User: How can a small protein grip a surface that mixes exposed hydrophobic side chains with closely spaced positive and negative charges? The target is a DUF1993 domain-containing protein from a Porticoccaceae bacterium.

Target sequence: MPKFMFERYTAVFMHSLANLSTILSKAEIHVDDLGIDQSIFIGARLYPNMRPLSFQVQTACDLSKRGAARLALVDAPEDPDSERTFCELQSRIQRTISFLESLRDTVISLDENLEISFSAGPYDLKFDEQNFVYFWVLPNLHFHVTTAYNILRHNGVELKKPDFLGALKGL

Starting 76-residue minibinder: VNPLQARFRQRQIAYAKQLARMFAEDGDFDPDFDEDDAPISDEQRRRIEDYLDNPDSYSDDELLALFQAFQNRRRR

The two are predicted to dock like this:
């Protein structure tokens, strides 16, 4: 039984990242309209010990990229965490979407004993395919996209829930 | 200077000062994690501790740069 990456997972990852890209475009326009140095927004955070906007975007990209790469049994491309501008963050999103698109016709391994294992902070994690996506990748991806949304909305960018959900028509 | 920019910058400076104090109270306090996170380096720790001991020797720009470097601590 073949399982294609696009129908199963990468369509959702790409949808979320495209929405994040649109949210960042609104933020850049807002910053430009107010004459604010964008570095203030790139480094903005909701609380002193929470990570800034740049981290939220970088991590959302990395979760999508590595999620797909682990499912496809390929290496994920490396992306240094060096972005300091909206343009650079947008470039990272586009590189990530391009990587996900390159996997569109990839068939997910159907080995019933396939286990996805990796370390994350204090955890050594083991998942089957579905649990990996539904309990690790998607919750984390949405956590960071929502946090990026909230950082920006907290700072006056005109965002509403439809900006996060994106286009729902024709899904 | 843009008054809104000055207000945002003042908040960022206040947050960096508060983060430094949280670090001093809780050691390597960082409630968020990511699979790429590296531990704080000995050099970063020394710089934060130097700031806490000598806050007047750091400009606001130097303080902000210190915590921008902290946010970029990733595995090599």

Model: It has to cover nonpolar patches while finding partners for the polar groups it buries. Every structure and effect here comes from comparing computed interfaces, not from measurement.

User: In the first round, does Arg74→Phe, in the binder's tail, enhance binding?

Model: No, predicted binding is essentially unaltered. Arg74 forms a salt bridge with the target's Asp81, whereas Phe only grazes the target's Arg51. The bridge seems dispensable here, and the starting sequence remains the working design.

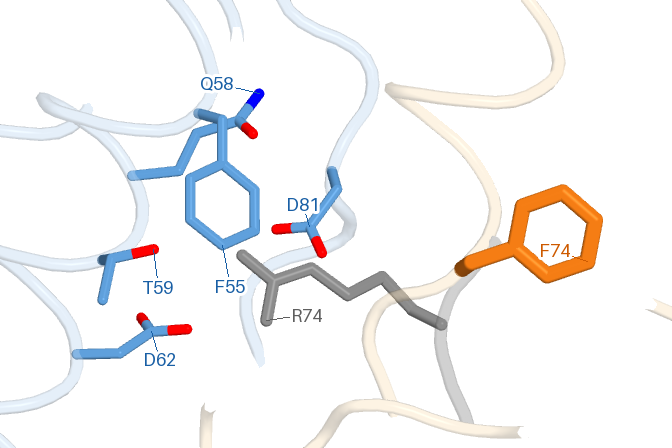
Arg74→Phe near target Phe55, Asp62 and Asp81, with the old side chain gray, the new one orange and target residues blue. Each close-up shows one of several predicted models, with close polar atoms joined by dashes; the text goes by what most predictions agree on, which may be fewer bonds.

User: Suppose Gln5→Glu and Phe70→Ile were present. Would this become a poorer binder?

Model: No, it is predicted to be about as good, and neither mutation is kept. In helix 1, Glu5 still lies against the target's Ile36 and Ile40, but gives up Gln's hydrogen bond to the Asp37 backbone and brings a like charge near that residue. Position 70, in helix 3, makes no lasting contact either way.

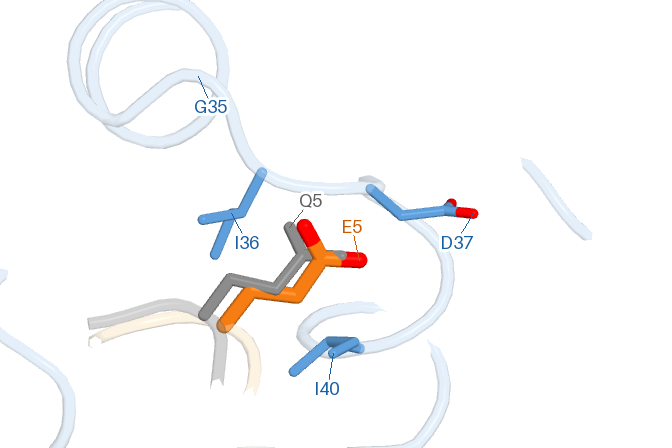
Gln5→Glu beside target Ile36, Asp37 and Ile40.

User: How does Tyr15→Phe compare with the working design?

Model: It probably matches it, so Tyr stays. Both rings sit on helix 1 against the target's Arg45, Tyr47 and Pro48, and Phe also touches Leu46. The hydroxyl apparently contributes little.

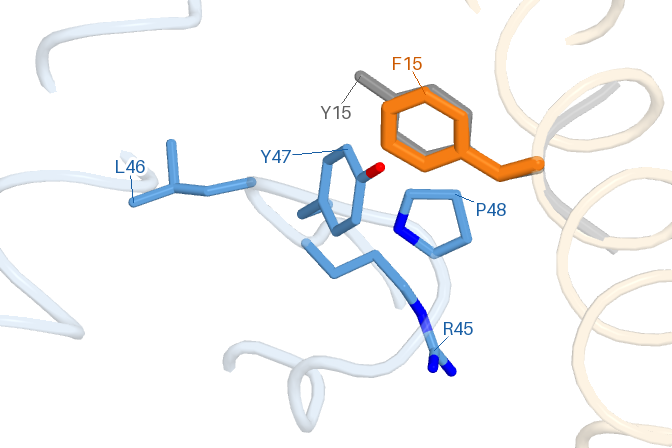
Tyr15→Phe against the target loop from Arg45 to Pro48.

User: What would you expect Phe29→Asn to do to binding strength?

Model: Probably nothing, and Phe is retained. Either side chain at this binder loop position only brushes the target's Asn49, so there seems little to lose.

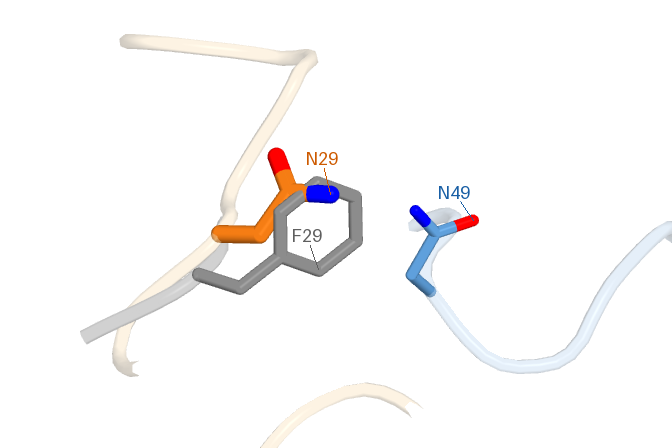
Phe29→Asn near target Asn49.

User: Would the binder bind better or worse after Gln12→Asn?

Model: Better, according to the prediction. Gln12, on helix 1, rests against the target's Ile40, while Asn hydrogen-bonds to that residue's backbone. Being one methylene shorter plausibly puts the amide at the right distance. Elsewhere, the binder's Glu35 gains contact with target Phe118, and its Asp34 leaves target Phe55. Asn12 joins the working design.

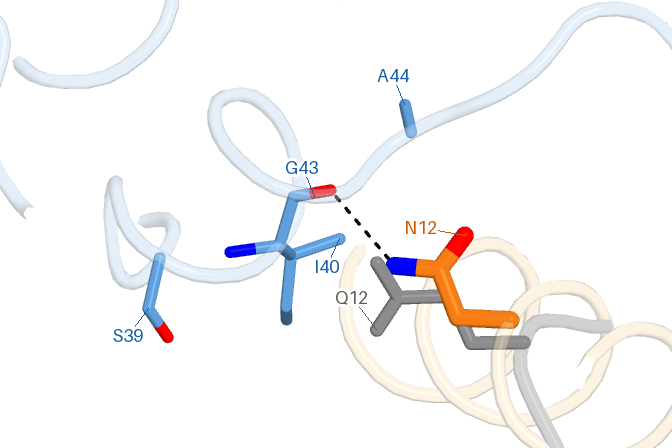
Gln12→Asn beside target Ile40, Gly43 and Ala44.

User: If we swap in Arg9→Leu and Leu19→Val, does the binder hold on any differently?

Model: Yes, it is predicted to lose hold badly, and the pair is dropped. On helix 1, Arg9 lies against the target's Ile40, and Leu19 against Pro48 and Asn49. The variant cannot be placed reliably on the target, so there are no new contacts to read. Shorter, β-branched Val may reach poorly and suit the helix less, but either mutation could be responsible.

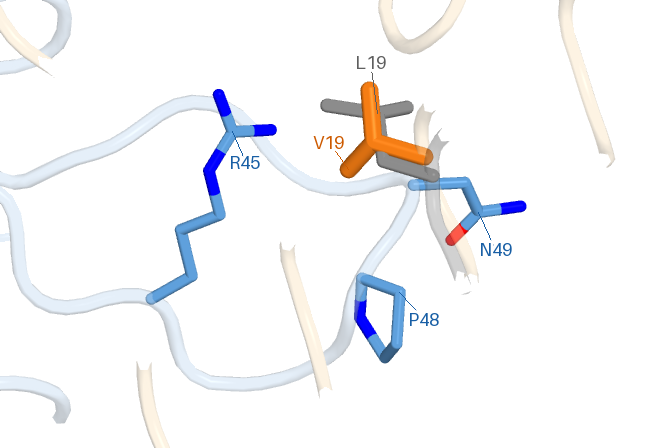
Leu19→Val near target Arg45, Pro48 and Asn49.

User: Does the variant with Tyr15→Val and Leu19→Trp enhance binding?

Model: No, it reduces predicted binding and is set aside. Val15 keeps the target's Arg45 and Pro48 but loses Tyr47. Trp19, despite its bulk, touches Pro48 and loses Asn49. This target loop may fit best against a ring at 15 and a medium side chain at 19, though the two effects cannot be separated.

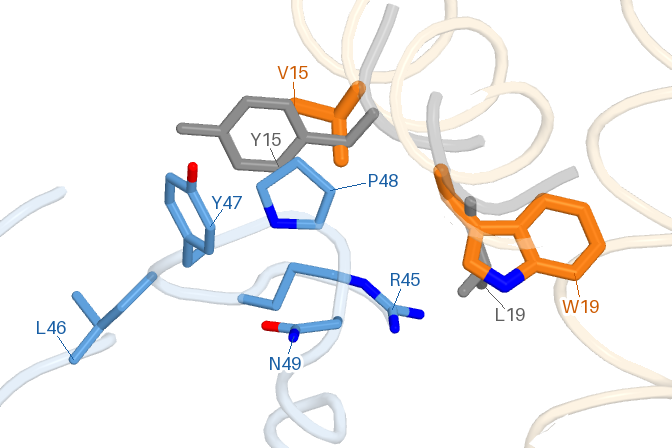
Tyr15→Val and Leu19→Trp along the target loop from Arg45 to Asn49.

User: Suppose Asp34→Met were present. Would binding be poorer?

Model: No, it should be about as good as before. In the binder's central loop, Asp34 only skims the target's Thr59 and Gly121, while Met settles against Phe55 and Thr59. That extra nonpolar contact brings no predicted gain, so Asp stays.

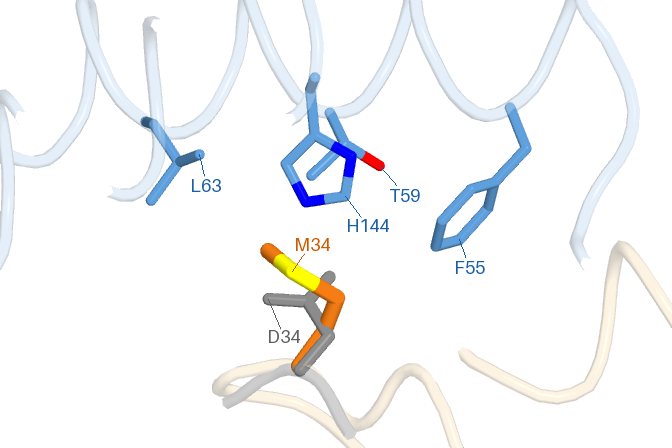
Asp34→Met near target Phe55 and Thr59.

User: Evaluate Phe33→Trp with Gln71→Asp against the working design.

Model: The pair probably outperforms it. In the central loop, Trp33 keeps Phe's contacts with the target's Ala120, Tyr123 and Trp136, loses Gly121, and offers that aromatic patch a broader ring. On helix 3, Gln71 simply rests on the target's Pro52, whereas Asp adds salt bridges with Arg45 and Arg51 and a backbone hydrogen bond to Arg51. Charge pairing is an attractive explanation, but neither mutation is tested alone. Both are carried forward.

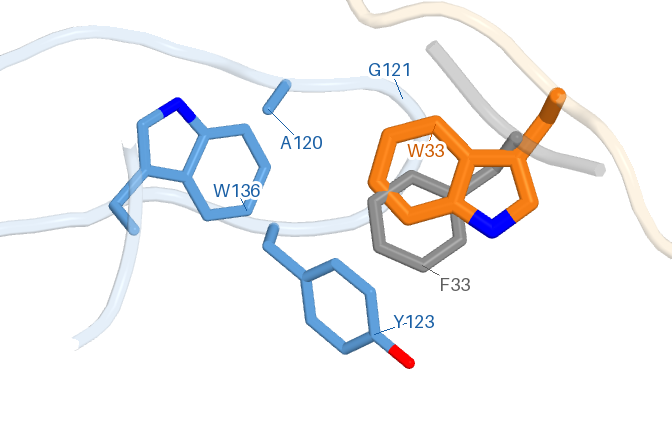
Phe33→Trp among target Ala120, Tyr123 and Trp136.

User: What do you expect from Arg11→Gln together with Asn12→Gln?

Model: They probably weaken binding, so neither is adopted. Arg11, on helix 1, hydrogen-bonds to the target's Asn155, while the shorter Gln finds no stable partner. Gln12 goes back to leaning on the target's Ile40 without the backbone hydrogen bond. That reverses the earlier gain, so the cost of losing Arg11 itself is uncertain.

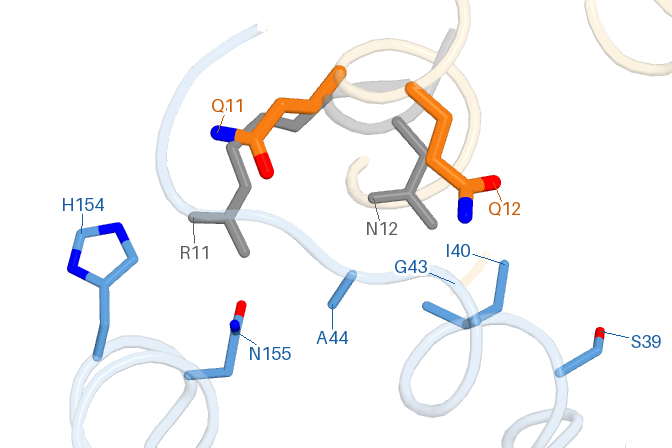
Arg11→Gln and Asn12→Gln near target Ile40, His154 and Asn155.

User: Would binding be better or worse after Gln5→Pro and Phe8→Leu?

Model: Worse, in the prediction, and the working design stands. Pro5 keeps the target's Ile36 but loses Ile40 and the hydrogen bond to Asp37. Leu8 keeps the target's Phe41, exchanging Ile36 and Asn155 for Ile40. The binder's Asn2 and Leu4 also let go of target Leu34, suggesting that proline, which lacks a backbone NH, may disturb the start of helix 1.

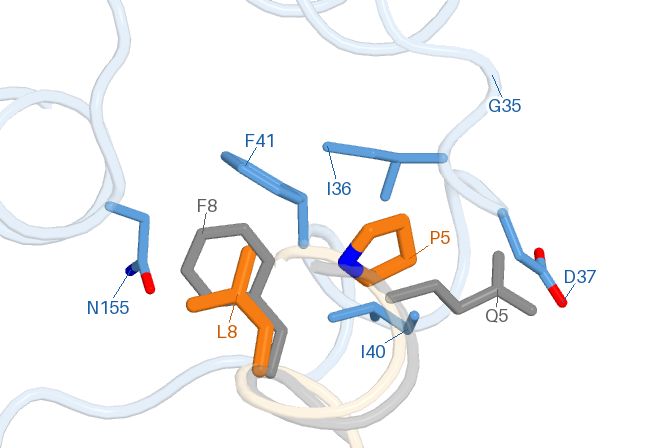
Gln5→Pro and Phe8→Leu by target Ile36, Asp37, Ile40 and Phe41.

User: With Arg11→Tyr and Glu35→His swapped in, does the grip change?

Model: Yes, the modelled grip is far weaker, and both are discarded. Tyr11 loses the hydrogen bond to the target's Asn155. Glu35, in the central loop, forms salt bridges with the target's Arg66 and Arg70, while the largely neutral His lies on Phe55 and Thr59 instead, and the binder shifts position. Losing that charge anchor is a likely cause, though Tyr11 may contribute.

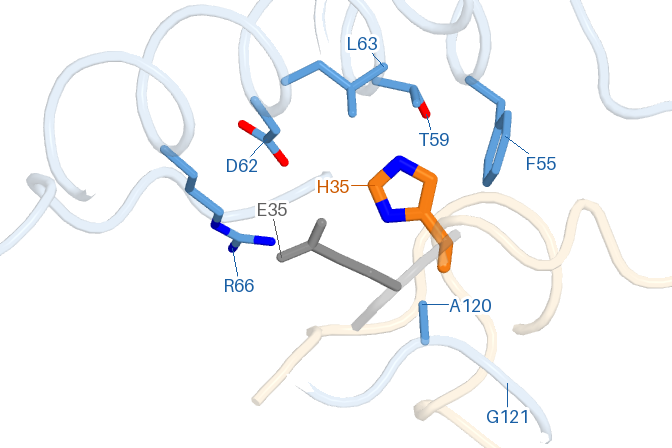
Glu35→His near target Phe55, Thr59 and Arg66.

User: Do Asp32→Glu and Asp34→Ser enhance binding?

Model: Yes, they enhance predicted binding, and both enter the working design. In the central loop, Glu32 keeps Asp's hydrogen bond to the target's Arg51 backbone, and its longer side chain also touches Met50 and Phe143 and hydrogen-bonds to Gln56. Ser34 stays on the target's Phe55, shedding both a salt bridge with Arg66 and likely repulsion from Asp62. Elsewhere, binder Arg11 gains a hydrogen bond to target His154, while binder Asp71 loses its bridge to target Arg51. Longer reach and less charge crowding could both help.

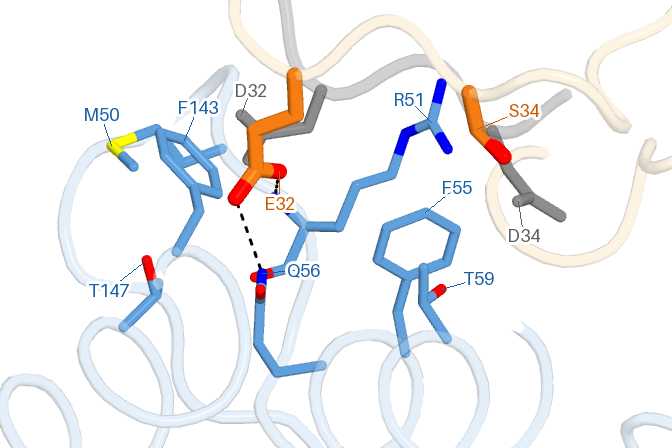
Asp32→Glu and Asp34→Ser near target Met50, Arg51, Phe55, Gln56 and Phe143.

User: Suppose Met22→Phe were present. Would that make a poorer binder?

Model: Yes, a poorer one is predicted, so Met stays. Both residues sit on helix 1 against the target's Tyr47, Pro48 and Asn49, so the local contacts do not explain it. Binder Arg11 and Arg76 lose hydrogen bonds to target His154 and Asp79, perhaps because the rigid ring nudges the binder.

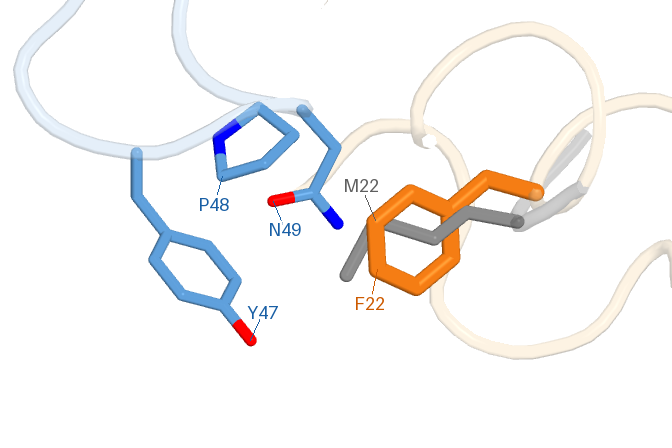
Met22→Phe against target Tyr47, Pro48 and Asn49.

User: How do Phe8→Leu and Phe67→Met compare with the working design?

Model: They probably match it, and are not kept. Leu8 holds the target's Phe41 but loses Ile36 and Asn155. Position 67, on helix 3, hardly reaches the target's Arg45 with either side chain. Leu8 being tolerated here points toward Pro5 as the earlier problem, although the surrounding sequence differs.

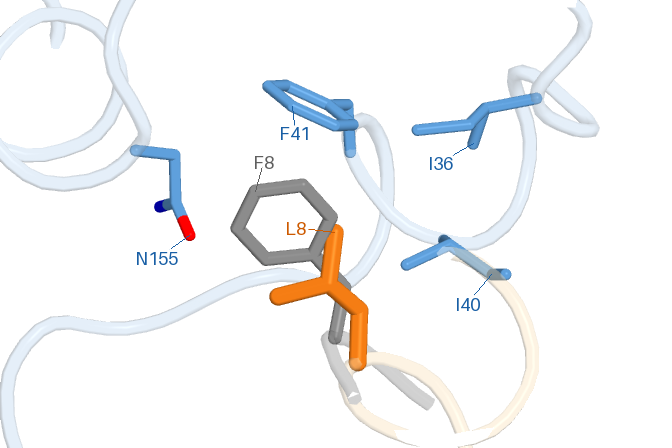
Phe8→Leu near target Ile36, Phe41 and Asn155.

User: Which design comes out best overall?

Model: The one carrying Gln12→Asn, Asp32→Glu, Phe33→Trp, Asp34→Ser and Gln71→Asp. It is predicted to bind far better than the start, with a confidently modelled interface.

Final sequence: VNPLQARFRQRNIAYAKQLARMFAEDGDFDPEWSEDDAPISDEQRRRIEDYLDNPDSYSDDELLALFQAFDNRRRR

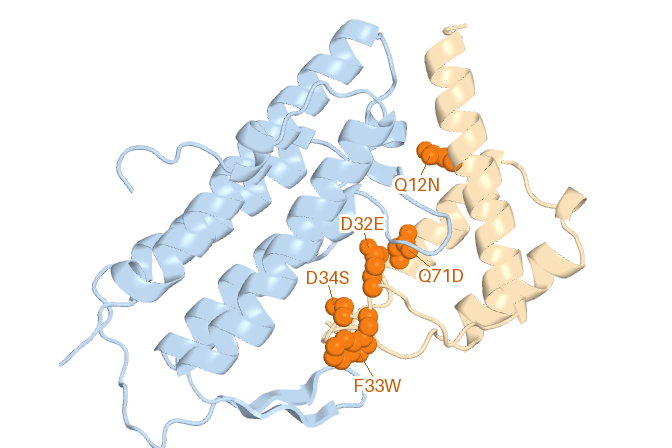
The final complex, with the target pale blue, the binder pale orange and the changed side chains as orange spheres.

User: So what does this target want from a binder?

Model: Along helix 1, the predictions favor a hydrophobic residue at 8 on the target's Phe41, Arg11 reaching its His154 and Asn155, and a short amide at 12 for its Ile40 backbone. An aromatic ring at 15, Leu19 and flexible Met22 cover the target's Tyr47 to Asn49 stretch.

In the central loop and helix 3, they favor acids with specific target partners: Glu32 for Gln56 and the Arg51 backbone, Glu35 for Arg66 and Arg70, and Asp71 for Arg45. Trp33 suits the target's Tyr123 and Trp136, and small, neutral Ser34 suits the spot near its Asp62. Binder positions 29, 67 and 70 appear forgiving.

The predictions argue against Gln at 12 and Phe at 22. Less certainly, because these mutations come in pairs, they discourage Pro at 5, Val at 15, resizing Leu19, and giving up Arg9, Arg11 or the negative charge at 35.